Student: A tyrosine sits at the end of a strand in this site, with loops and a helix nearby. The target is a Neisseria protein of the 4-hydroxybenzoyl-CoA thioesterase family.

Its sequence is: MKLTVRNYHLDGYGHVNNARYLEFFEEARWAFFEERGLLHELAGLILIVARIDIRYSRPAVEGDVLQFSCRLKTPGTRRIVLTQTITLPNGKTAAEADITLMPVHAATQRTVSLPATLARALEALSE

The starting minibinder, 73 residues long, is: GLNIPNGARQTIVEIVIGDYKYWVAFPEDGSVQFGFKDKRTGEIYSGKYLTDELKAELRRRAEAIMKDLDEDN

Predicted starting complex, target first:
């Protein structure tokens, strides 16, 4: 996934607003699953974002074309951790986050185990 | 130039209540910051539009979630 920084993404210092990074990461997760044909494995599930541990390394400014990547950091069936990275045009990291996801059953809102097929697919893709 | 320190970090907990997604952020300086999104419109708001009572409840929930996640590791 790529995204061009626009003026409305910026805070009063001319840098991408912190909340916008969280939206970008969410959009990148959907793109990640869609590109790999995994959306159907999420039927009836919601991957709740329980925790985000984010590090801001370099600011992004208007006109930057950001590149997004995802990898599986911690496998599991009840919780998984993705590392999501935003890269600037010069190849340097703008921000990196460890995102803890919990699968829940959409109808009951109860925490469930990630389906084994989806867990294996995610593990294979992190390599 | 930019004045953001290299390696600035924070932990953020998302809490969904009804049509709103709340963010409770814990920067390294020990402060607690808030933001939220109206899921129906996609509009993002700073925490200044939240009541002190809601902020306190969100903080309690976020701290409980972080404690549970740390204990599971």

How do they meet?

Tutor: Every structure and binding effect here is predicted, and none is measured. That tyrosine is the target's Tyr56. The binder's first strand forms backbone hydrogen bonds with it and with target Ile54 and Ile52. Its other strands face the target helix, while its own helix lies by target Arg51 and Arg79.

Student: What happens on swapping the binder's aspartate 70 to glutamate?

Tutor: Predicted binding is essentially unchanged. The longer side chain loses this helix position's salt bridge to target Arg51, which suggests the bridge is dispensable. The start remains our working design.

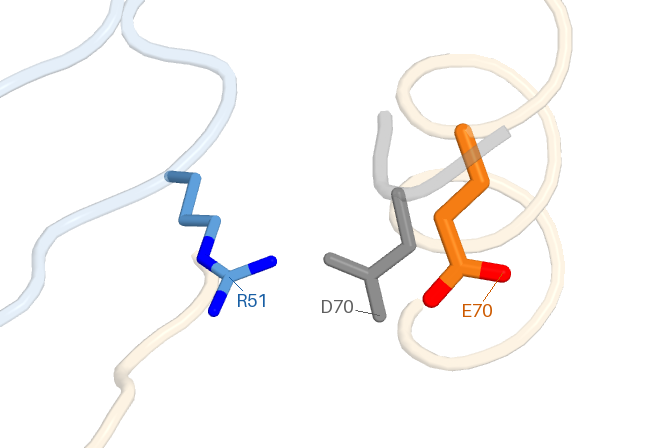
Aspartate 70 to glutamate is shown near target Arg51, with the old side chain gray, the new one orange and the target blue. Here and below, any dashes link polar atoms that lie close in one sampled model; the text counts only contacts that most of the models share.

Student: And isoleucine 65 to alanine, in the same helix?

Tutor: It ranks about the same, so Ile65 stays. Isoleucine only grazes target Ala50 and alanine makes no lasting contact, so there seems little to lose.

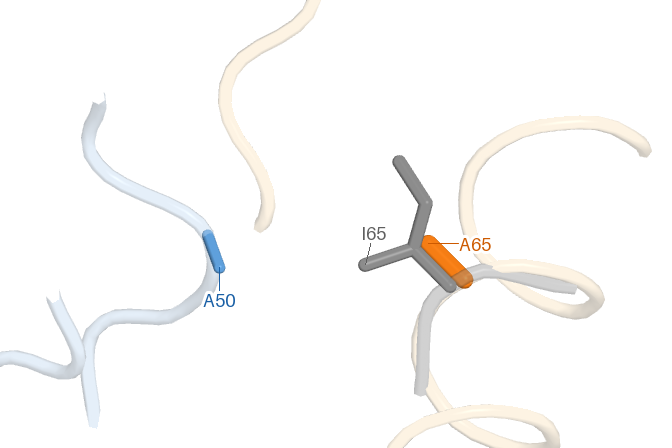
Isoleucine 65 to alanine is shown beside target Ala50.

Student: What about glutamine 10 to alanine, in the first strand?

Tutor: Predicted binding is greatly improved, and this becomes the working design. Alanine keeps the backbone bond to target Ile54 but gives up glutamine's packing against Ile54 and Tyr56. Meanwhile, binder Leu2 gains contact with target Asn18, and binder Asn6 with target Ser57. A small side chain may leave room for the binder's opening loop to settle.

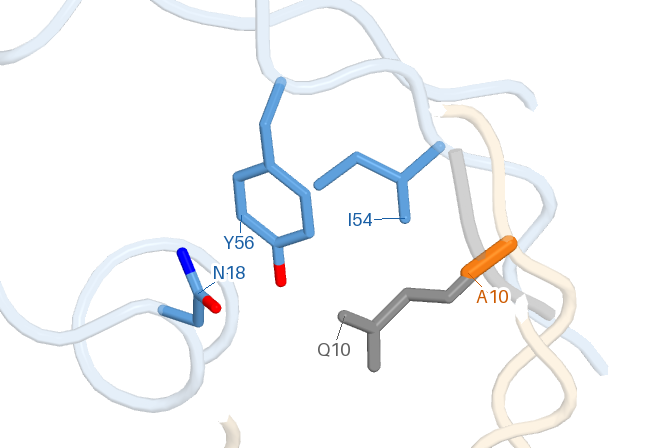
Glutamine 10 to alanine is shown with target Asn18, Ile54 and Tyr56.

Student: In that loop, how does leucine 2 to aspartate fare?

Tutor: The mutant ranks lower. Leucine rests against target Asn18, whereas aspartate finds no stable partner, perhaps because a short, charged group prefers water.

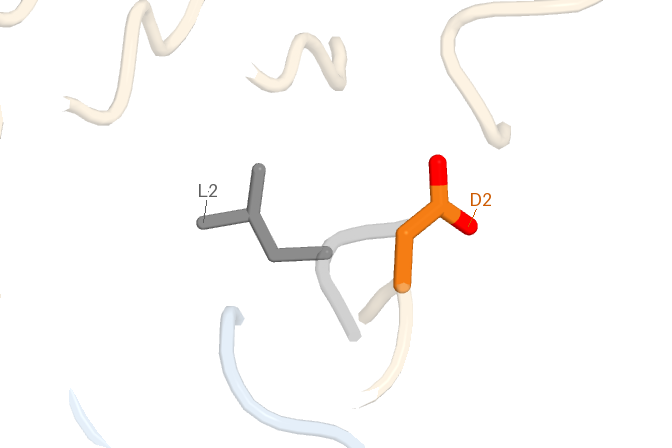
Leucine 2 to aspartate is shown with the old binder overlaid on the new pose.

Student: Suppose we pair glycine 1 to glutamine with alanine 10 to isoleucine?

Tutor: The modelled interaction gets weaker. Glycine only skims target Asn17; glutamine hydrogen-bonds to it and touches target Asp11. Ile10 adds packing against target Tyr56, but binder Ile4 loses its hold on Tyr56 and Asn18, and binder Leu2 trades packing on Asn18 for a backbone hydrogen bond. Crowding of the loop is plausible, though neither swap is isolated.

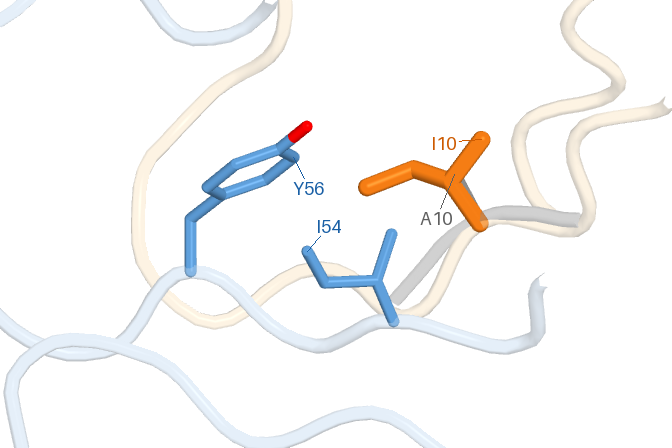
Alanine 10 to isoleucine is shown with target Ile54 and Tyr56.

Student: What of leucine 2 to lysine with glutamate 14 to aspartate?

Tutor: Predicted binding is sharply reduced. Lys2 lies against target Tyr13 instead of Asn18. In the first strand, Glu14 packs against target Val49 and Ile52, which aspartate, a carbon shorter, scarcely reaches. Either loss could contribute.

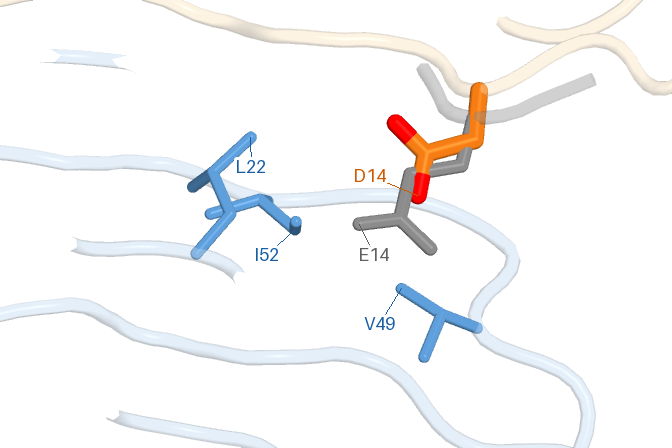
Glutamate 14 to aspartate is shown with target Leu22, Val49 and Ile52.

Student: And alanine 8 to arginine with glutamate 14 to tyrosine?

Tutor: That mutant is inferior by the score. Arg8 keeps the backbone bond to target Tyr56. Tyr14 retains the contacts with target Val49 and Ile52 and adds Leu22, but binder Trp23 loses Leu22 and binder Ile44 loses target Ala19. The ring may be displacing useful packing.

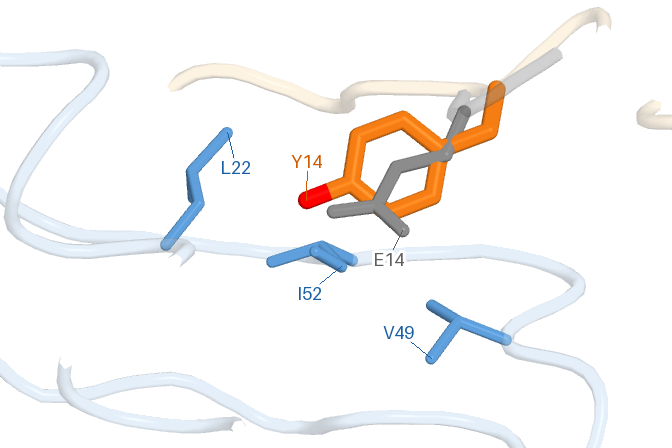
Glutamate 14 to tyrosine is shown with target Leu22, Val49 and Ile52.

Student: How about alanine 8 to serine with isoleucine 44 to valine?

Tutor: It ranks about level and is not carried forward. Serine preserves the backbone bond to target Tyr56. In the fourth strand, valine still meets target Arg20 but misses Ala19, so a slightly smaller hydrophobic group appears tolerable.

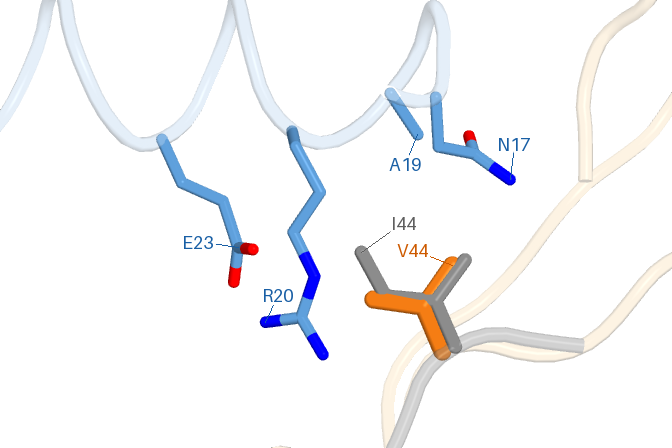
Isoleucine 44 to valine is shown with target Asn17, Ala19, Arg20 and Glu23.

Student: What follows from leucine 2 to asparagine with isoleucine 12 to leucine?

Tutor: It is less likely to bind, by the model. Asn2 merely brushes target Asn17 and Asn18. Leu12 keeps the first strand's backbone bond to target Ile52 but loses isoleucine's packing against Leu22 and Ile54. Isoleucine branches nearer the backbone, which suits strands and may fit better here, although the loop swap could also be responsible.

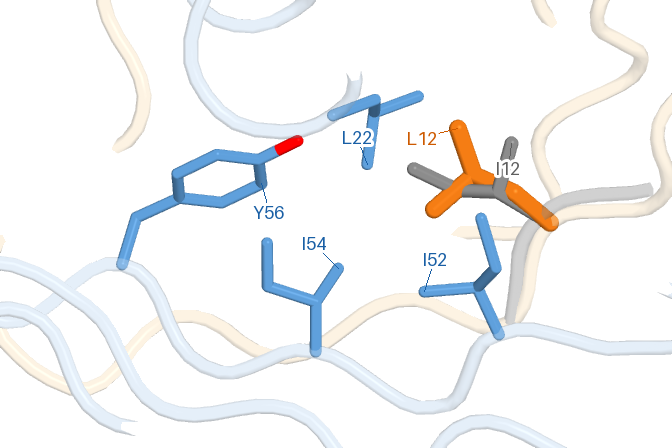
Isoleucine 12 to leucine is shown with target Leu22, Ile52, Ile54 and Tyr56.

Student: And leucine 2 to arginine with aspartate 70 to proline?

Tutor: Predicted binding is reduced. Arg2 meets target Asp11 instead of Asn18, and binder Asn6 loses target Ser57. Pro70 touches target Arg79 in place of the bridge to Arg51. A shifted loop could explain it, as could proline's poor fit in helices.

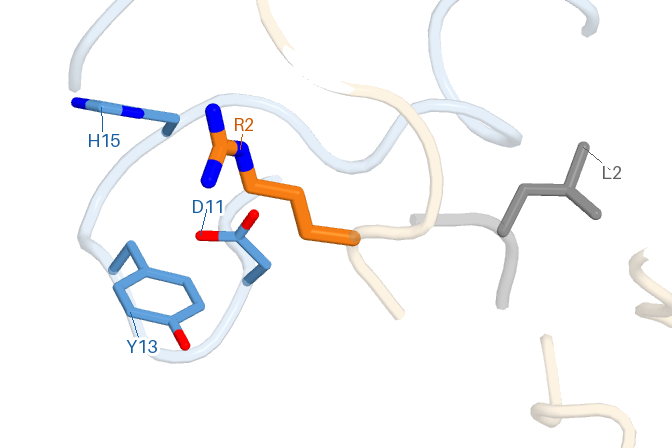
Leucine 2 to arginine is shown near target Asp11, Tyr13 and His15, with the old binder overlaid on the new pose.

Student: What about glycine 7 to leucine with isoleucine 44 to aspartate?

Tutor: The modelled interaction gets much weaker. Leu7 keeps the backbone bond to target Tyr56, though binder Leu2 comes off target Asn18. Asp44 gives up packing against target Ala19 and Arg20 and puts a negative charge near target Glu23. Repulsion is a likely contributor, but the swaps cannot be separated.

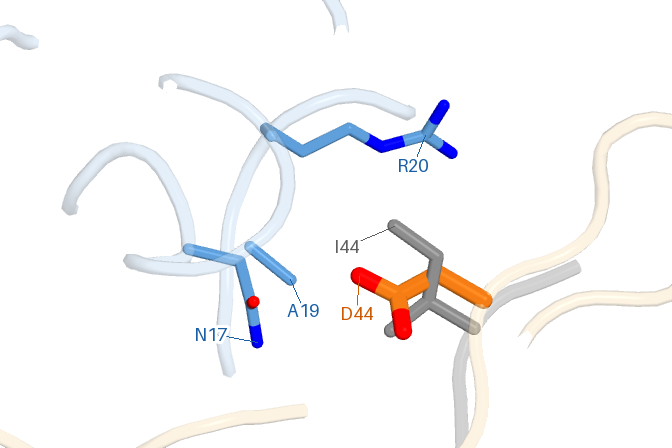
Isoleucine 44 to aspartate is shown with target Asn17, Ala19 and Arg20.

Student: How do asparagine 6 to tyrosine and threonine 11 to phenylalanine fare together?

Tutor: Predicted binding is about the same, so neither is kept. Tyr6 extends the loop's contact from target Ser57 and Arg58 to Tyr56 and Pro59. Phe11 still lies against target Arg51 and replaces a hydrogen bond to Asp53 with packing, while binder Arg9 gains a salt bridge to Asp53. Extra contacts need not raise the rank.

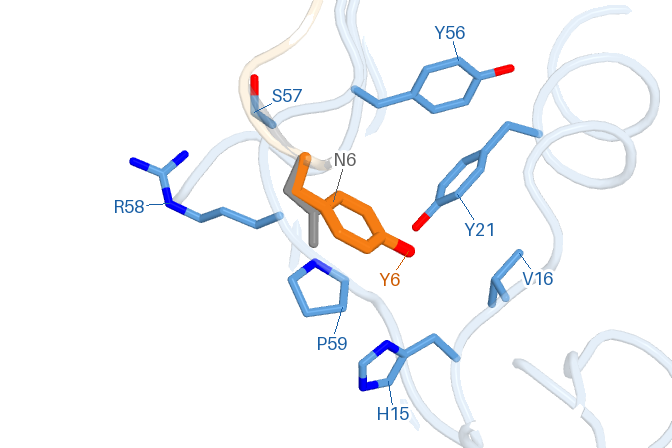
Asparagine 6 to tyrosine is shown with target residues including Tyr56, Ser57, Arg58 and Pro59.

Student: And isoleucine 12 to glutamate alone?

Tutor: It ranks lower. Glutamate keeps the backbone bond and the contact with target Ile54, and even hydrogen-bonds to Tyr56, but loses Leu22. Placing a charge among these hydrophobic target residues probably costs more than the new bond repays.

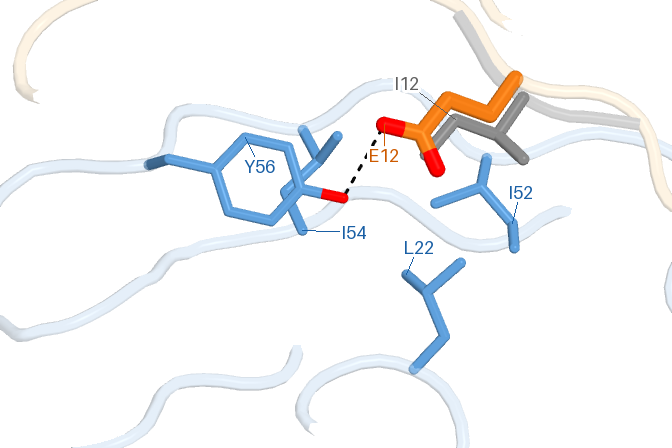
Isoleucine 12 to glutamate is shown with target Leu22, Ile52, Ile54 and Tyr56.

Student: What of lysine 37 to leucine with aspartate 72 to asparagine?

Tutor: This mutant is superior by the score and becomes the working design. Lys37, in the third strand, bridges to target Glu23, and Asp72, in the tail, to target Arg79; their replacements hardly reach those partners. Binder Gly42 gains a backbone hydrogen bond to target Arg20. That may help, but the contacts don't fully explain the gain, and neither swap alone can be credited.

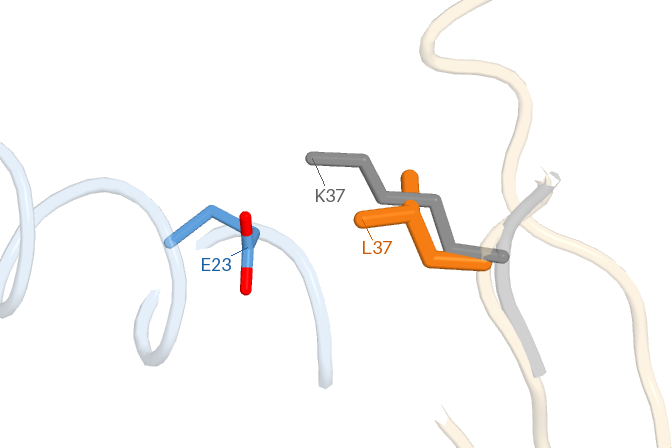
Lysine 37 to leucine is shown beside target Glu23.

Student: Suppose we combine leucine 69 to tryptophan with asparagine 73 to glutamate?

Tutor: Predicted binding is reduced. Leu69, in the helix, nestles against target Ala50, Arg51 and Arg79. Tryptophan reaches target Thr100 but loses Ala50 and a backbone hydrogen bond to Arg79. Glu73 turns a glancing contact with Arg79 into a salt bridge, perhaps too little to offset an awkward ring.

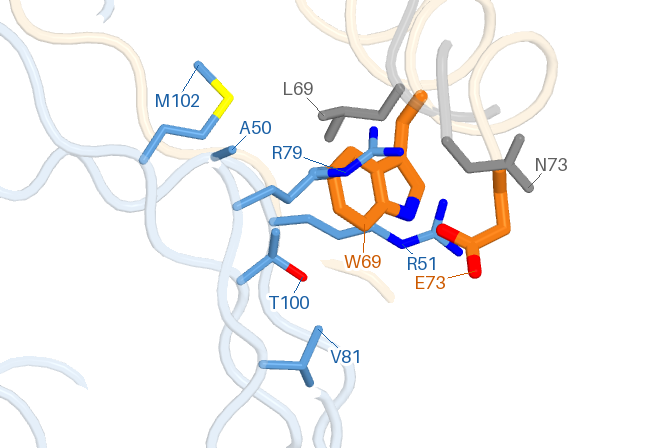
Leucine 69 to tryptophan and asparagine 73 to glutamate are shown with target residues including Ala50, Arg51, Arg79 and Thr100.

Student: What does lysine 21 to threonine do?

Tutor: The modelled interaction gets weaker. From the second strand, lysine forms salt bridges with target Glu23 and Glu26, and short, neutral threonine reaches neither. This charge pairing appears to matter.

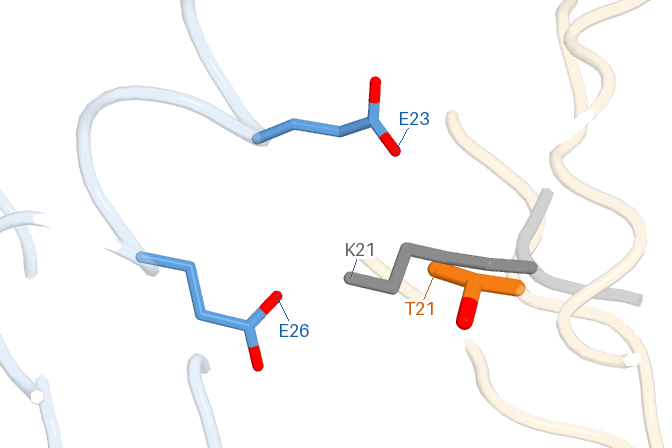
Lysine 21 to threonine is shown with target Glu23 and Glu26.

Student: And leucine 37 to methionine?

Tutor: The rank hardly moves, so Leu37 stays. Flexible methionine packs against target Glu23, which leucine only grazes, with no evident benefit.

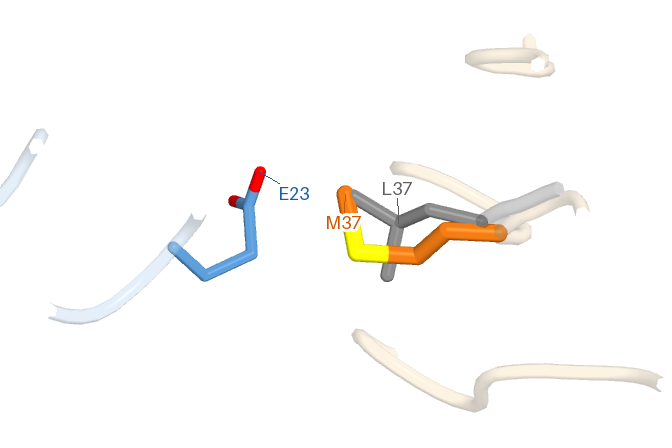
Leucine 37 to methionine is shown beside target Glu23.

Student: How about alanine 10 to tyrosine?

Tutor: It is less likely to bind, by the model. The backbone bond survives and the ring meets target Tyr56, but binder Leu2 leaves target Asn18 and Ala19, and binder Ile4 loses its hydrogen bond to Asn18. Bulk here seems to dislodge the loop.

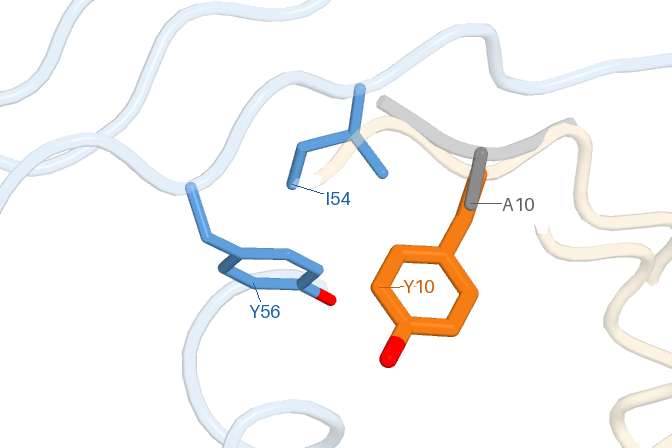
Alanine 10 to tyrosine is shown with target Ile54 and Tyr56.

Student: And alanine 10 to methionine?

Tutor: It ranks lower too. Methionine touches target Tyr56 and binder Ile4 gains packing on Asn18, but binder Leu2 loses Asn18 and binder Asn6 loses target Ser57 and Arg58. Glutamine, isoleucine, tyrosine and methionine all reach Tyr56 in designs that trail their alanine counterparts, which suggests the loop needs the room.

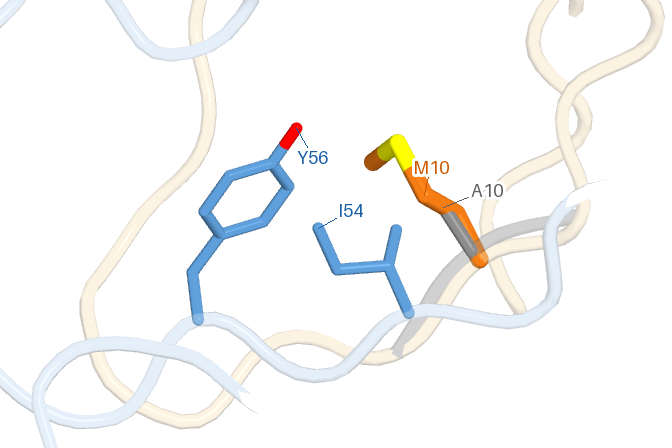
Alanine 10 to methionine is shown with target Ile54 and Tyr56.

Student: Which design comes out best overall?

Tutor: The one combining glutamine 10 to alanine, lysine 37 to leucine and aspartate 72 to asparagine. It ranks far above the start, and its interface is predicted with confidence.

Its sequence is: GLNIPNGARATIVEIVIGDYKYWVAFPEDGSVQFGFLDKRTGEIYSGKYLTDELKAELRRRAEAIMKDLDENN

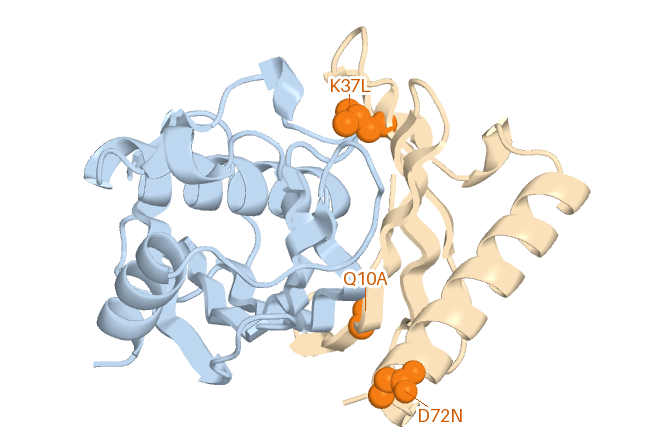
The final complex shows the target in pale blue and the binder in pale orange, with side chains that differ from the start as orange spheres.

Student: So what does this target want from a binder?

Tutor: The predictions favor a strand paired with target Ile52, Ile54 and Tyr56, carrying a small alanine at binder position 10 and a hydrophobic isoleucine at 12. They also favor leucine at 2 against target Asn18, and a positive lysine at 21 facing target Glu23 and Glu26.

Less certainly, since the evidence comes from paired swaps, they favor glutamate's reach at binder position 14, isoleucine or valine at 44, leucine at 69, and neutral residues at 37 and 72. They argue against bulk at 10, an acid at 2 or 12 and probably at 44, and assuming that every added contact or salt bridge helps.